# Side-chain replacements in a minibinder against 8-oxo-dGTP diphosphatase

The target was a bacterial 8-oxo-dGTP diphosphatase.

Target sequence: MITTTLCYIEKDGKYLMLHRVKKHNDINEGKWIGVGGHAENQETPEECLVREVKEETGLTLTSYRFRGLVTFISNECEPELMCVFTADGFTGELIECDEGELAWVDKEEVPELPTWEGDRVFLNLLLSGEERFFSIKLKYEGSRLMEKQVNLY

Starting binder sequence: MELRLTPRQEALARRLRRQYRGLDPDAEPGEIIRAAALMSLRDFLFAADDGDFTPEETFELMEAMRRLRQ

Predicted starting complex, target first:
């Protein structure tokens, strides 16, 4: 099982989003995601979170919250355990990100952004104001989301 | 495990290699499929999207990957 982190950094009613701009420069075709990455050996989710945010954005997190777990199940690929965070405290200044373009997006506009179908499941929970810790199962056949389970604690 | 690929799957695997810089430039199609099956689904789908693979082409790659788990 591959362990990852994903963080929605928030400020003034906005999320910091990463727009994965395609090689052909059609900005409207790219997906928008949170900031995150793969946990390294001997890293906790929180250590991975802080490292990935610093590497990708230049920001040093000072306040963040563990919001839940998402288990991605696939018949073709390795299972992924994603640790989802929000962060409302940081220092530093944004840098250029090698993985795409960073932008502050009003939370009200985030549902209109192109995202992966499965990512919408936990993103919509967060945007709805859900405060309970979630544990979500997302099962895929190929690229198609076939099953979702949501547990709130 | 001996993995049999169709000519189409072989061509698609060679295209995928171009998107994944961590693979041996001389990797055979079967080695590429094995490497792809060790990725997370989200990472694989990002790689396919970055390489402009159509949904049908992505499905063909995933059929080959699925055989490794049977």
């Amino acid at each position: 099982m591959i362990t990852t982190t994903l963080c929605y950094i928030e400020k003034d009613g906005k999320y910091l989003m990463l727009h994965r701009v395609k090689k052909h420069n059609d900005i409207n075709e790219g997906k928008w995601i949170g900031v995150g990455g793969h946990a390294e050996n001997q890293e906790t989710p929180e250590e991975c979170l802080v490292r990935e945010v610093k590497e990708e954005t230049g920001l040093t997190l000072t306040s963040y919250r563990f919001r839940g777990l998402v288990t991605f199940i696939s018949n073709e690929c390795e299972p992924e355990l994603m640790c989802v965070f929000t962060a409302d405290g940081f220092t530093g200044e944004l840098i250029e990100c090698d993985e795409g373009e960073l932008a502050w997006v009003d939370k009200e506009e985030v549902p209109e952004l192109p995202t992966w179908e499965g990512d919408r499941v936990f993103l919509n929970l967060l945007l709805s104001g859900e405060e309970r810790f979630f544990s979500i199962k997302l099962k895929y056949e190929g690229s198609r989301l076939m099953e979702k389970q949501v547990n709130l604690y | 495990m001996e993995l049999r690929l169709t000519p189409r799957q072989e061509a698609l695997a060679r295209r995928l290699r171009r998107q994944y810089r961590g693979l041996d430039p001389d990797a055979e199609p079967g080695e590429i499929i094995r490497a792809a099956a060790l990725m997370s689904l989200r990472d694989f789908l990002f790689a396919a999207d970055d390489g402009d693979f159509t949904p049908e082409e992505t499905f063909e790659l995933m059929e080959a990957m699925r055989r490794l788990r049977q």

All structures and effects on binding were computed rather than measured.

## The target's E76–E78 loop and the region around R20

In the first step, the binder replacement R69->M was expected to give far weaker binding than the reference, meaning the best design so far and here the starting one. R69, in the fourth helix, had formed a salt bridge with target E78, while lying against target E76 and C77 and hydrogen-bonding to their backbone. The variant could not be placed reliably on the target, plausibly because methionine offered neither charge nor hydrogen-bond donors to this acidic loop.

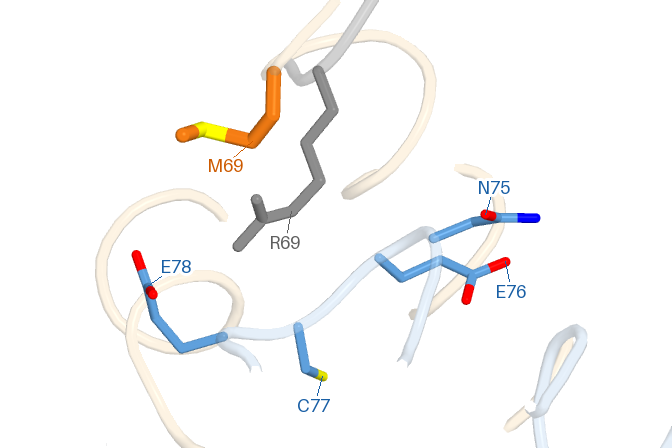
R69->M near target N75, E76, C77 and E78, with the old side chain in gray, the new one in orange and target residues in blue. Throughout, dashed lines are the polar contacts of just the one model drawn; the text follows the consensus of the predictions, so the two can differ.

The M39->F mutant was predicted to bind far less avidly than the reference. Binder M39, in the loop before the third helix, had shared a backbone hydrogen bond with target E78. Phenylalanine could in principle make the same bond, so this contact did not explain why no dependable complex emerged.

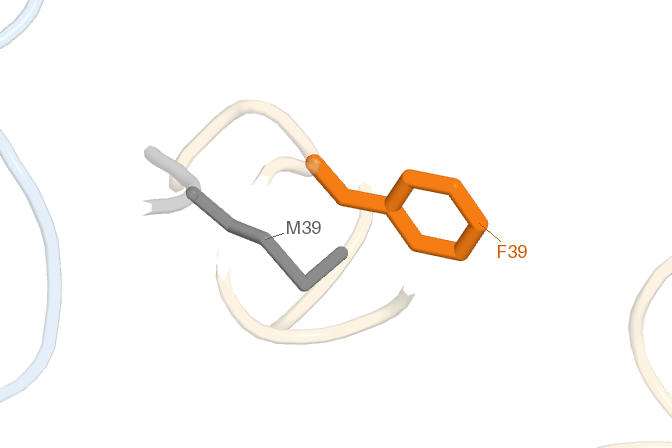
M39->F, with no target residue close enough to be drawn.

Predicted affinity fell sharply when F46->V was combined with D52->L. F46, in the binder's third helix, had rested on target R20, I33 and W116, while D52, in the following loop, had paired with target K22 and hydrogen-bonded to H24. The variant's position was uncertain, and the loss of either the broad ring or the carboxylate could have been responsible.

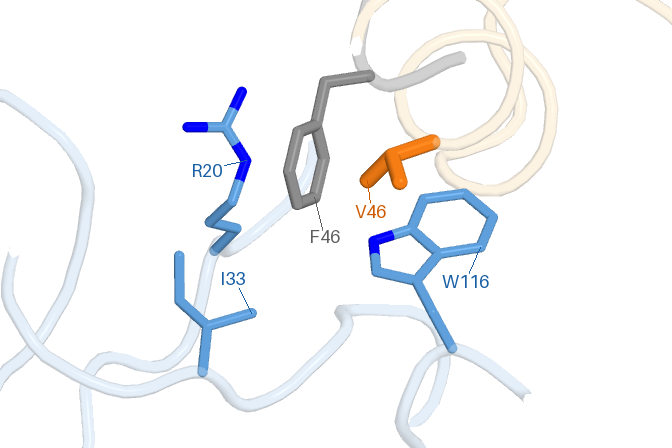
F46->V laid onto the earlier pose, with target R20, I33 and W116.

The modelled interaction suffered with F44->I and F46->L, both in the third helix. I44 lacked the phenylalanine's contact with target C77, and L46 reached target W116 but no longer R20 or I33. The binder shifted, gaining contacts with target H38, F72 and I73 but losing one with Y140, along with the bonds from its own M39 to target E78 and from D49 to target K22. The smaller aliphatic side chains may have seated the helix less well than the rings had.

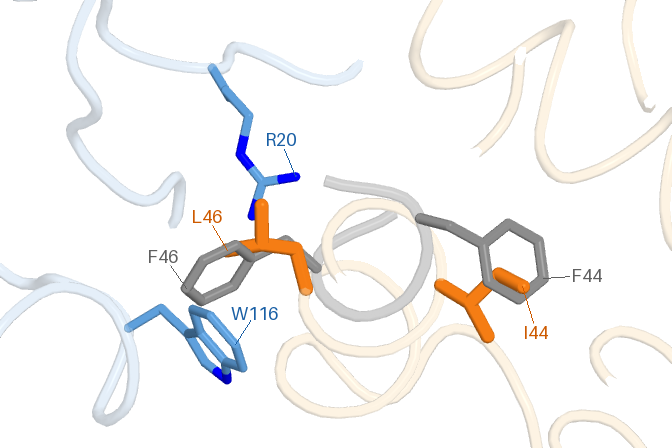
F44->I and F46->L, with the old binder laid onto the new pose beside target R20 and W116.

Together, A37->Q and D52->Y made little difference to predicted binding, and the starting design remained the reference. Q37, in the second helix, preserved the backbone hydrogen bond to target E78. Y52 lay against target H24 in place of the aspartate's bonds to K22 and H24, and binder R69 lost its packing on target C77. The charge at position 52 therefore appeared dispensable, at least when an aromatic ring supplied another contact.

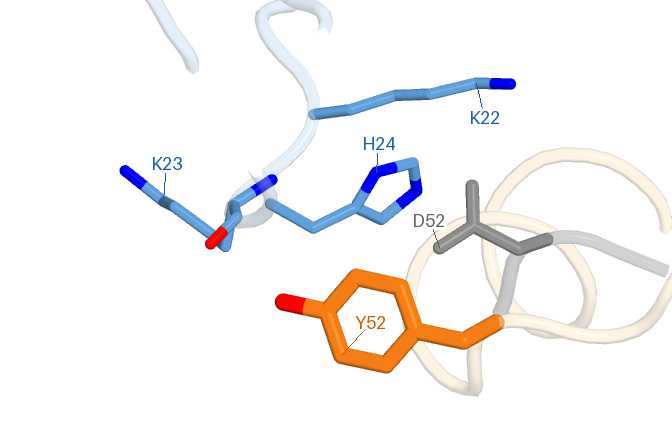
D52->Y beside target K22, K23 and H24.

The variant carrying R42->G and R69->I was computed to bind far worse, with no well-defined position on the target. Binder R42 had extended from the third helix across target F72 and M82 to a salt bridge with D119. Glycine removed that side chain and may have loosened the helix, while isoleucine could not reproduce the polar bonds of R69 to the acidic loop. Their separate costs were unresolved.

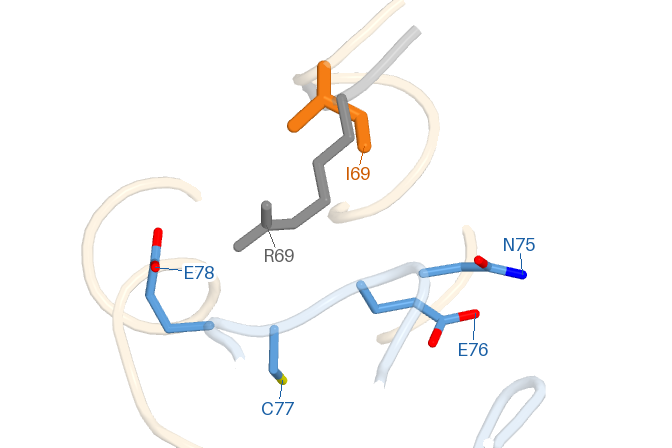
R69->I laid onto the earlier pose, with target N75, E76, C77 and E78.

## The surfaces around target E80 and S143

For S40->T, binding was expected to be stronger than that of the reference, and the replacement was carried forward. The serine, just ahead of the binder's third helix, had touched target E80 and hydrogen-bonded to it. Threonine lost the bond but packed against both E80 and target I2, suggesting that the nonpolar contact afforded by an extra methyl group was worth more.

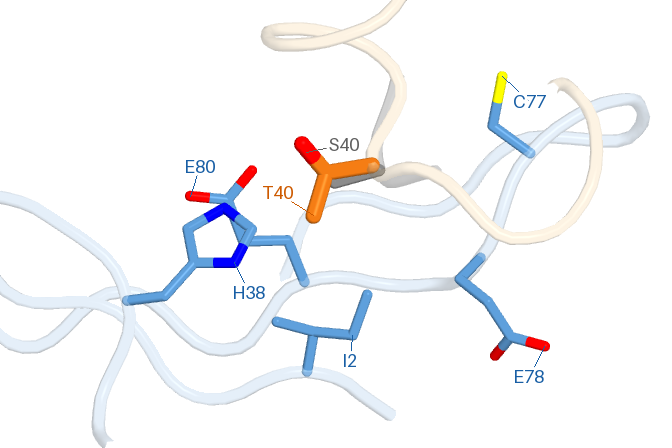
S40->T among target I2, H38, C77, E78 and E80.

The mutant with R17->A and F59->E was predicted to bind more avidly, and it became the reference. Position 17, in the first helix, had no persistent target contact before or after. F59, in the fourth, had none either, but glutamate hydrogen-bonded to target S143, including its backbone. Binder D49 also gained contact with target W116, and R69 exchanged packing on target C77 for a hydrogen bond to the N75 backbone. The bonds to S143 offered a plausible explanation, although neither replacement was tested alone.

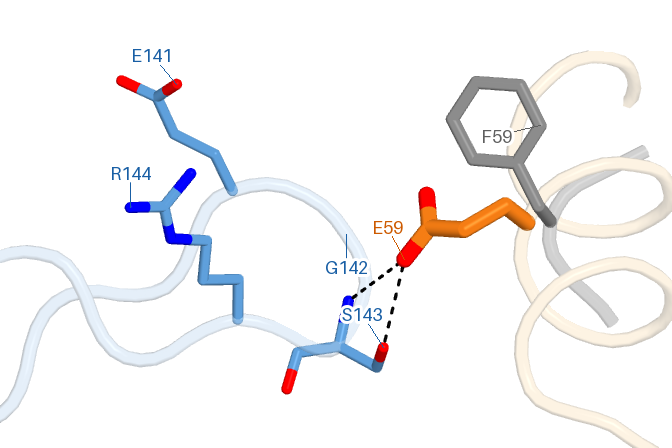
F59->E beside target E141, G142, S143 and R144.

Predicted affinity dropped steeply with L41->Y and F44->N. In the third helix, L41 had fitted against target S74, C77 and Y140, with F44 also covering C77. No reliable complex was obtained; tyrosine may have been too large for the leucine's site, or asparagine too small and polar to stand in for a ring.

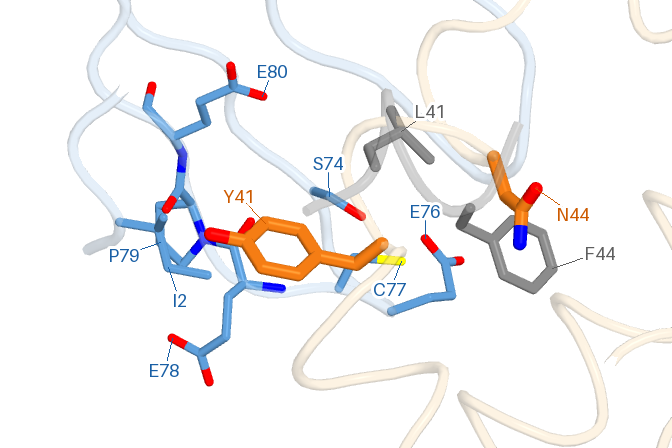
L41->Y and F44->N laid onto the earlier pose, with target residues including S74, C77 and E80.

The modelled interaction was essentially unaffected by L38->R, which was not retained. Both side chains at this second-helix position only grazed target I2 and E78. Arginine formed no salt bridge with that glutamate, so mere proximity to an opposite charge apparently added little.

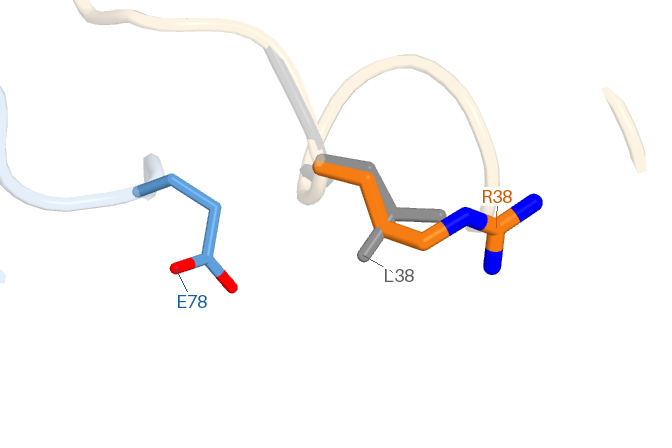
L38->R near target E78.

## The binder's third helix and its flanking contacts

Pairing L41->I with D49->K made predicted binding far weaker and left the binder's placement in doubt. D49 had held target K22 through a salt bridge and a backbone hydrogen bond while touching W116, and lysine would have brought a like charge toward K22. Isoleucine, which branches closer to the backbone than leucine, may also have fitted poorly against target S74, C77 and Y140.

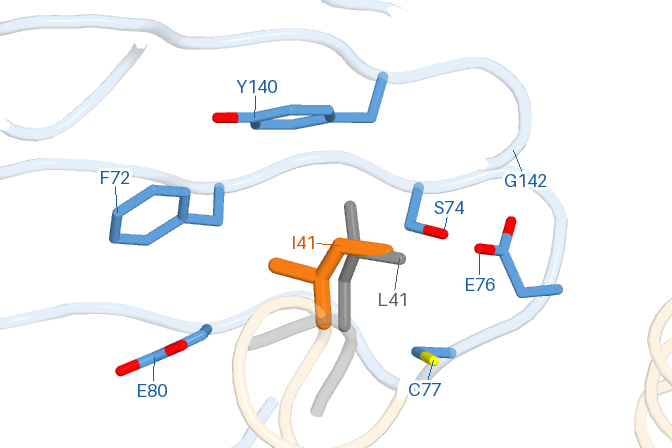
L41->I among target residues including F72, S74, C77 and Y140.

With D43->Y and R66->Y, the design was computed to bind far worse. Binder D43 had hydrogen-bonded to target H38, and R66, in the fourth helix, had lain against target E76 in a salt bridge. Bulky neutral rings probably could not sustain these polar pairings, but without a trustworthy structure neither could be singled out.

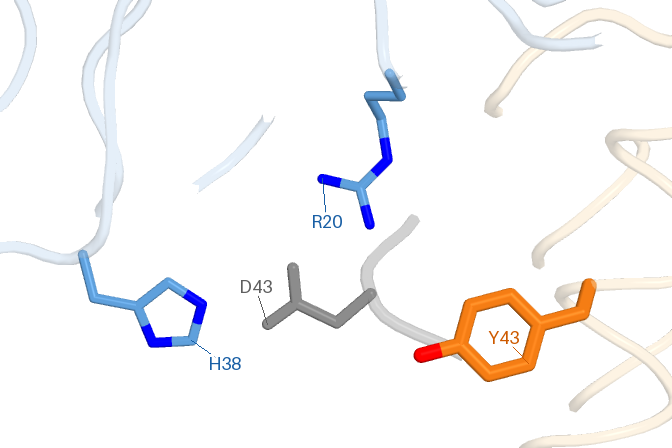
D43->Y laid onto the earlier pose, with target R20 and H38.

For M39->I with M65->T, much weaker binding was expected, and no convincing arrangement was found. Binder M65 had leaned on target E76, which the shorter threonine might not have reached. M39 had bonded to target E78 only through its backbone, yet both variants that replaced it fared badly, hinting that methionine helped to shape the binder's own loop.

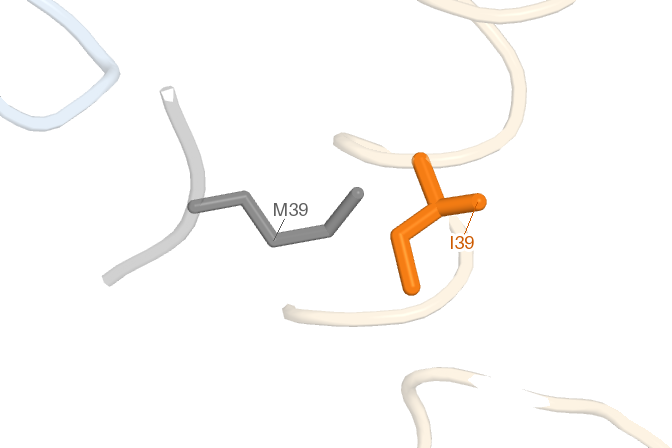
M39->I laid onto the earlier pose, with no target residue close enough to be drawn.

The mutant combining A37->V and D52->S was predicted to bind far less avidly, in no settled orientation. A37 had made a backbone bond to target E78, and D52 had engaged target K22 and H24, albeit near the like charge of E29. Since glutamine and tyrosine had been tolerated at these positions, loss of charge alone seemed an insufficient explanation. Valine may have strained the second helix, or serine may have lacked the compensating surface of tyrosine.

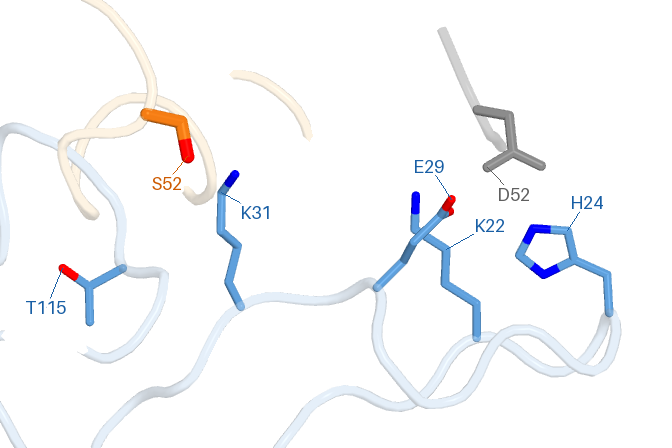
D52->S laid onto the earlier pose, with target K22, H24, E29, K31 and T115.

Predicted affinity declined greatly with T40->W, and the complex could not be modelled with confidence. Threonine had sat against target I2 and E80. As serine had also been accommodated there, the site probably had room for a small side chain but not for an indole ring.

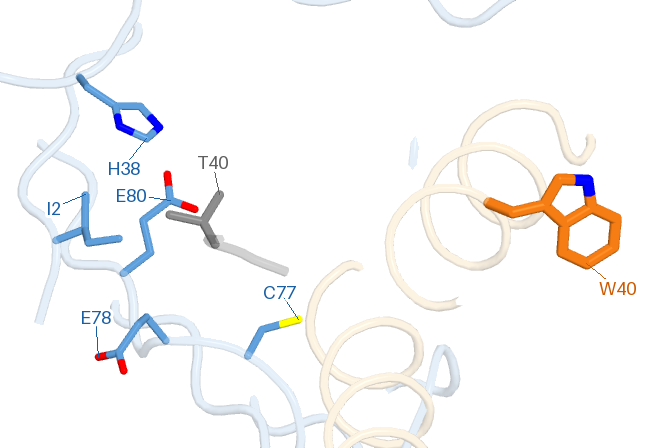
T40->W laid onto the earlier pose, with target I2, H38, C77, E78 and E80.

The computed interaction was about the same with T40->S and F46->R, and neither was kept. Serine regained the hydrogen bond to target E80 and lost I2, while R46 retained packing on target R20 but not on I33 or W116. Binder R42 and R69 also lost contacts with target M82 and N75, respectively. These losses did not explain the even outcome, which suggested that position 46 could accept a long side chain without an aromatic ring.

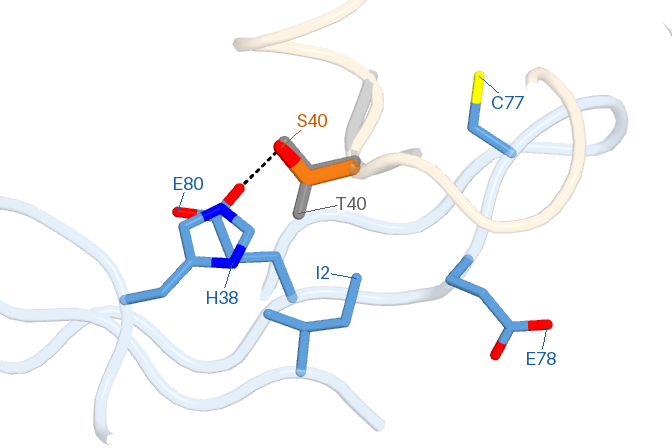
T40->S among target I2, H38, C77, E78 and E80.

Introducing F44->I with D52->P made predicted binding much weaker, with no credible placement of the binder. I44 had already failed to maintain the contact with target C77 in an earlier step. Proline would have removed the aspartate's bonds to target K22 and H24 and constrained the binder's loop, so both replacements may have contributed.

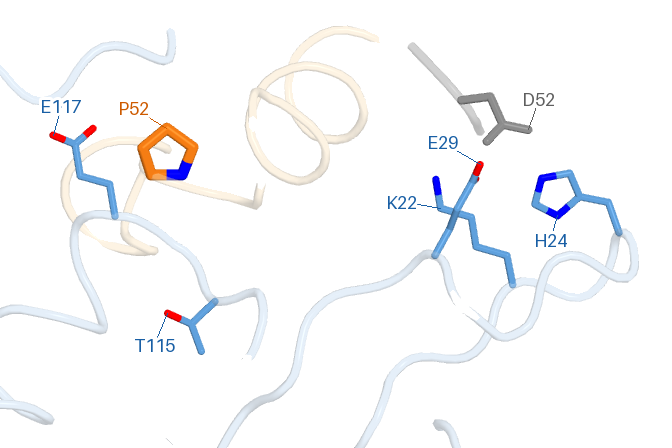
D52->P laid onto the earlier pose, with target K22, H24, E29, T115 and E117.

## The neighbourhood of target W116

The variant with D49->E and L68->A was computed to bind better, and both replacements entered the reference. Glutamate, longer by one methylene group, gave up the aspartate's contacts with target K22 and W116 for a salt bridge with K31, while binder D52 still paired with K22. Position 68, in the fourth helix, made no lasting target contact in either form, although neighbouring R69 regained packing on target C77 and lost its bond to N75. Giving each carboxylate its own lysine may have helped, but a contribution from A68 could not be excluded.

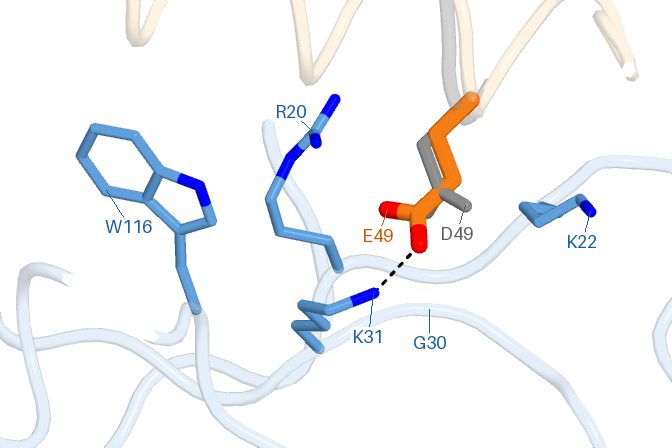
D49->E among target R20, K22, G30, K31 and W116.

For R42->V, binding was expected to be far weaker than that of the reference. Arginine had lain across target F72, M82 and W116 and paired with D119, whereas valine only brushed target E80 and W116. Binder L41 also lost contact with target S74. This single replacement suggested that the site called for a long side chain with a positive tip, although length and charge were not tested separately.

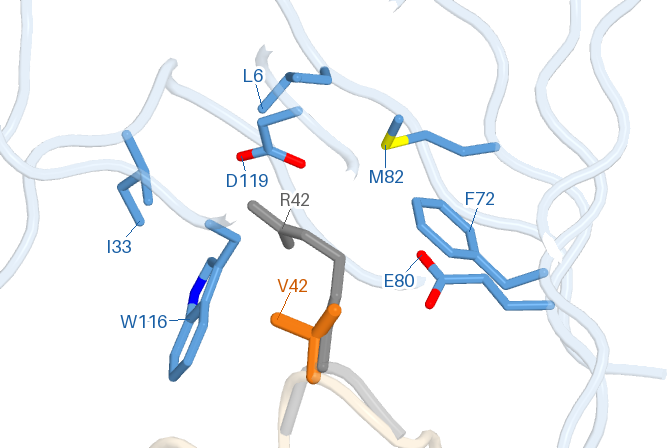
R42->V among target residues including F72, E80, M82, W116 and D119.

## The interface as a whole

The best design carried R17->A, S40->T, D49->E, F59->E and L68->A. It was predicted to bind far better than the starting design, through a confidently modelled interface.

Final binder sequence: MELRLTPRQEALARRLARQYRGLDPDAEPGEIIRAAALMTLRDFLFAAEDGDFTPEETEELMEAMRRARQ

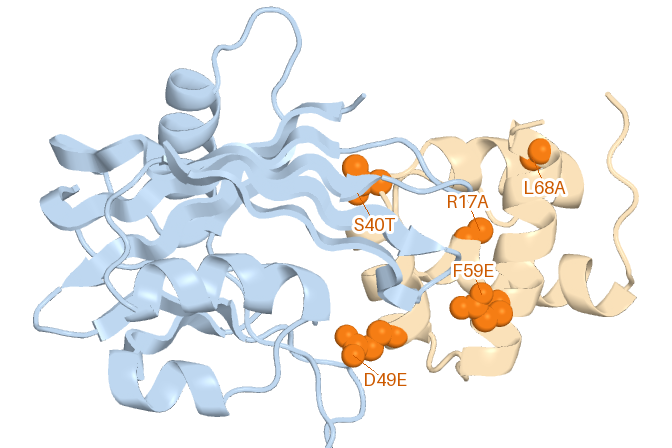
The final complex, with the target in pale blue, the binder in pale orange and the side chains that differ from the start as orange spheres.

The predictions favored arginine at binder positions 42 and 69, the first crossing a hydrophobic patch to target D119 and the second gripping the E76–E78 loop. They also favored methionine at 39 and a small residue at 40, preferably threonine, against target I2 and E80. Each of these preferences was supported by a single replacement.

Paired replacements gave less direct support for leucine at binder position 41 and phenylalanine at 44, both against target C77, and for a large side chain at 46. The favored design presented the acidic D43, E49, D50 and D52 to target H38, K31, R20 and K22, respectively, although D50 was never varied and tyrosine was tolerated at 52. Binder M62, M65 and R66 surrounded target E76. Glutamate at 59 accompanied a gain, but its bonds to target S143 were not among the final design's contacts.

The predictions weighed against replacing either anchoring arginine with a shorter neutral residue, and against a bulky ring at 40 or phenylalanine at 39. More tentatively, they disfavored tyrosine or isoleucine at 41, tyrosine at 43 or 66, smaller aliphatic side chains at 44 and 46, and a positive charge at 49 facing the target's lysines.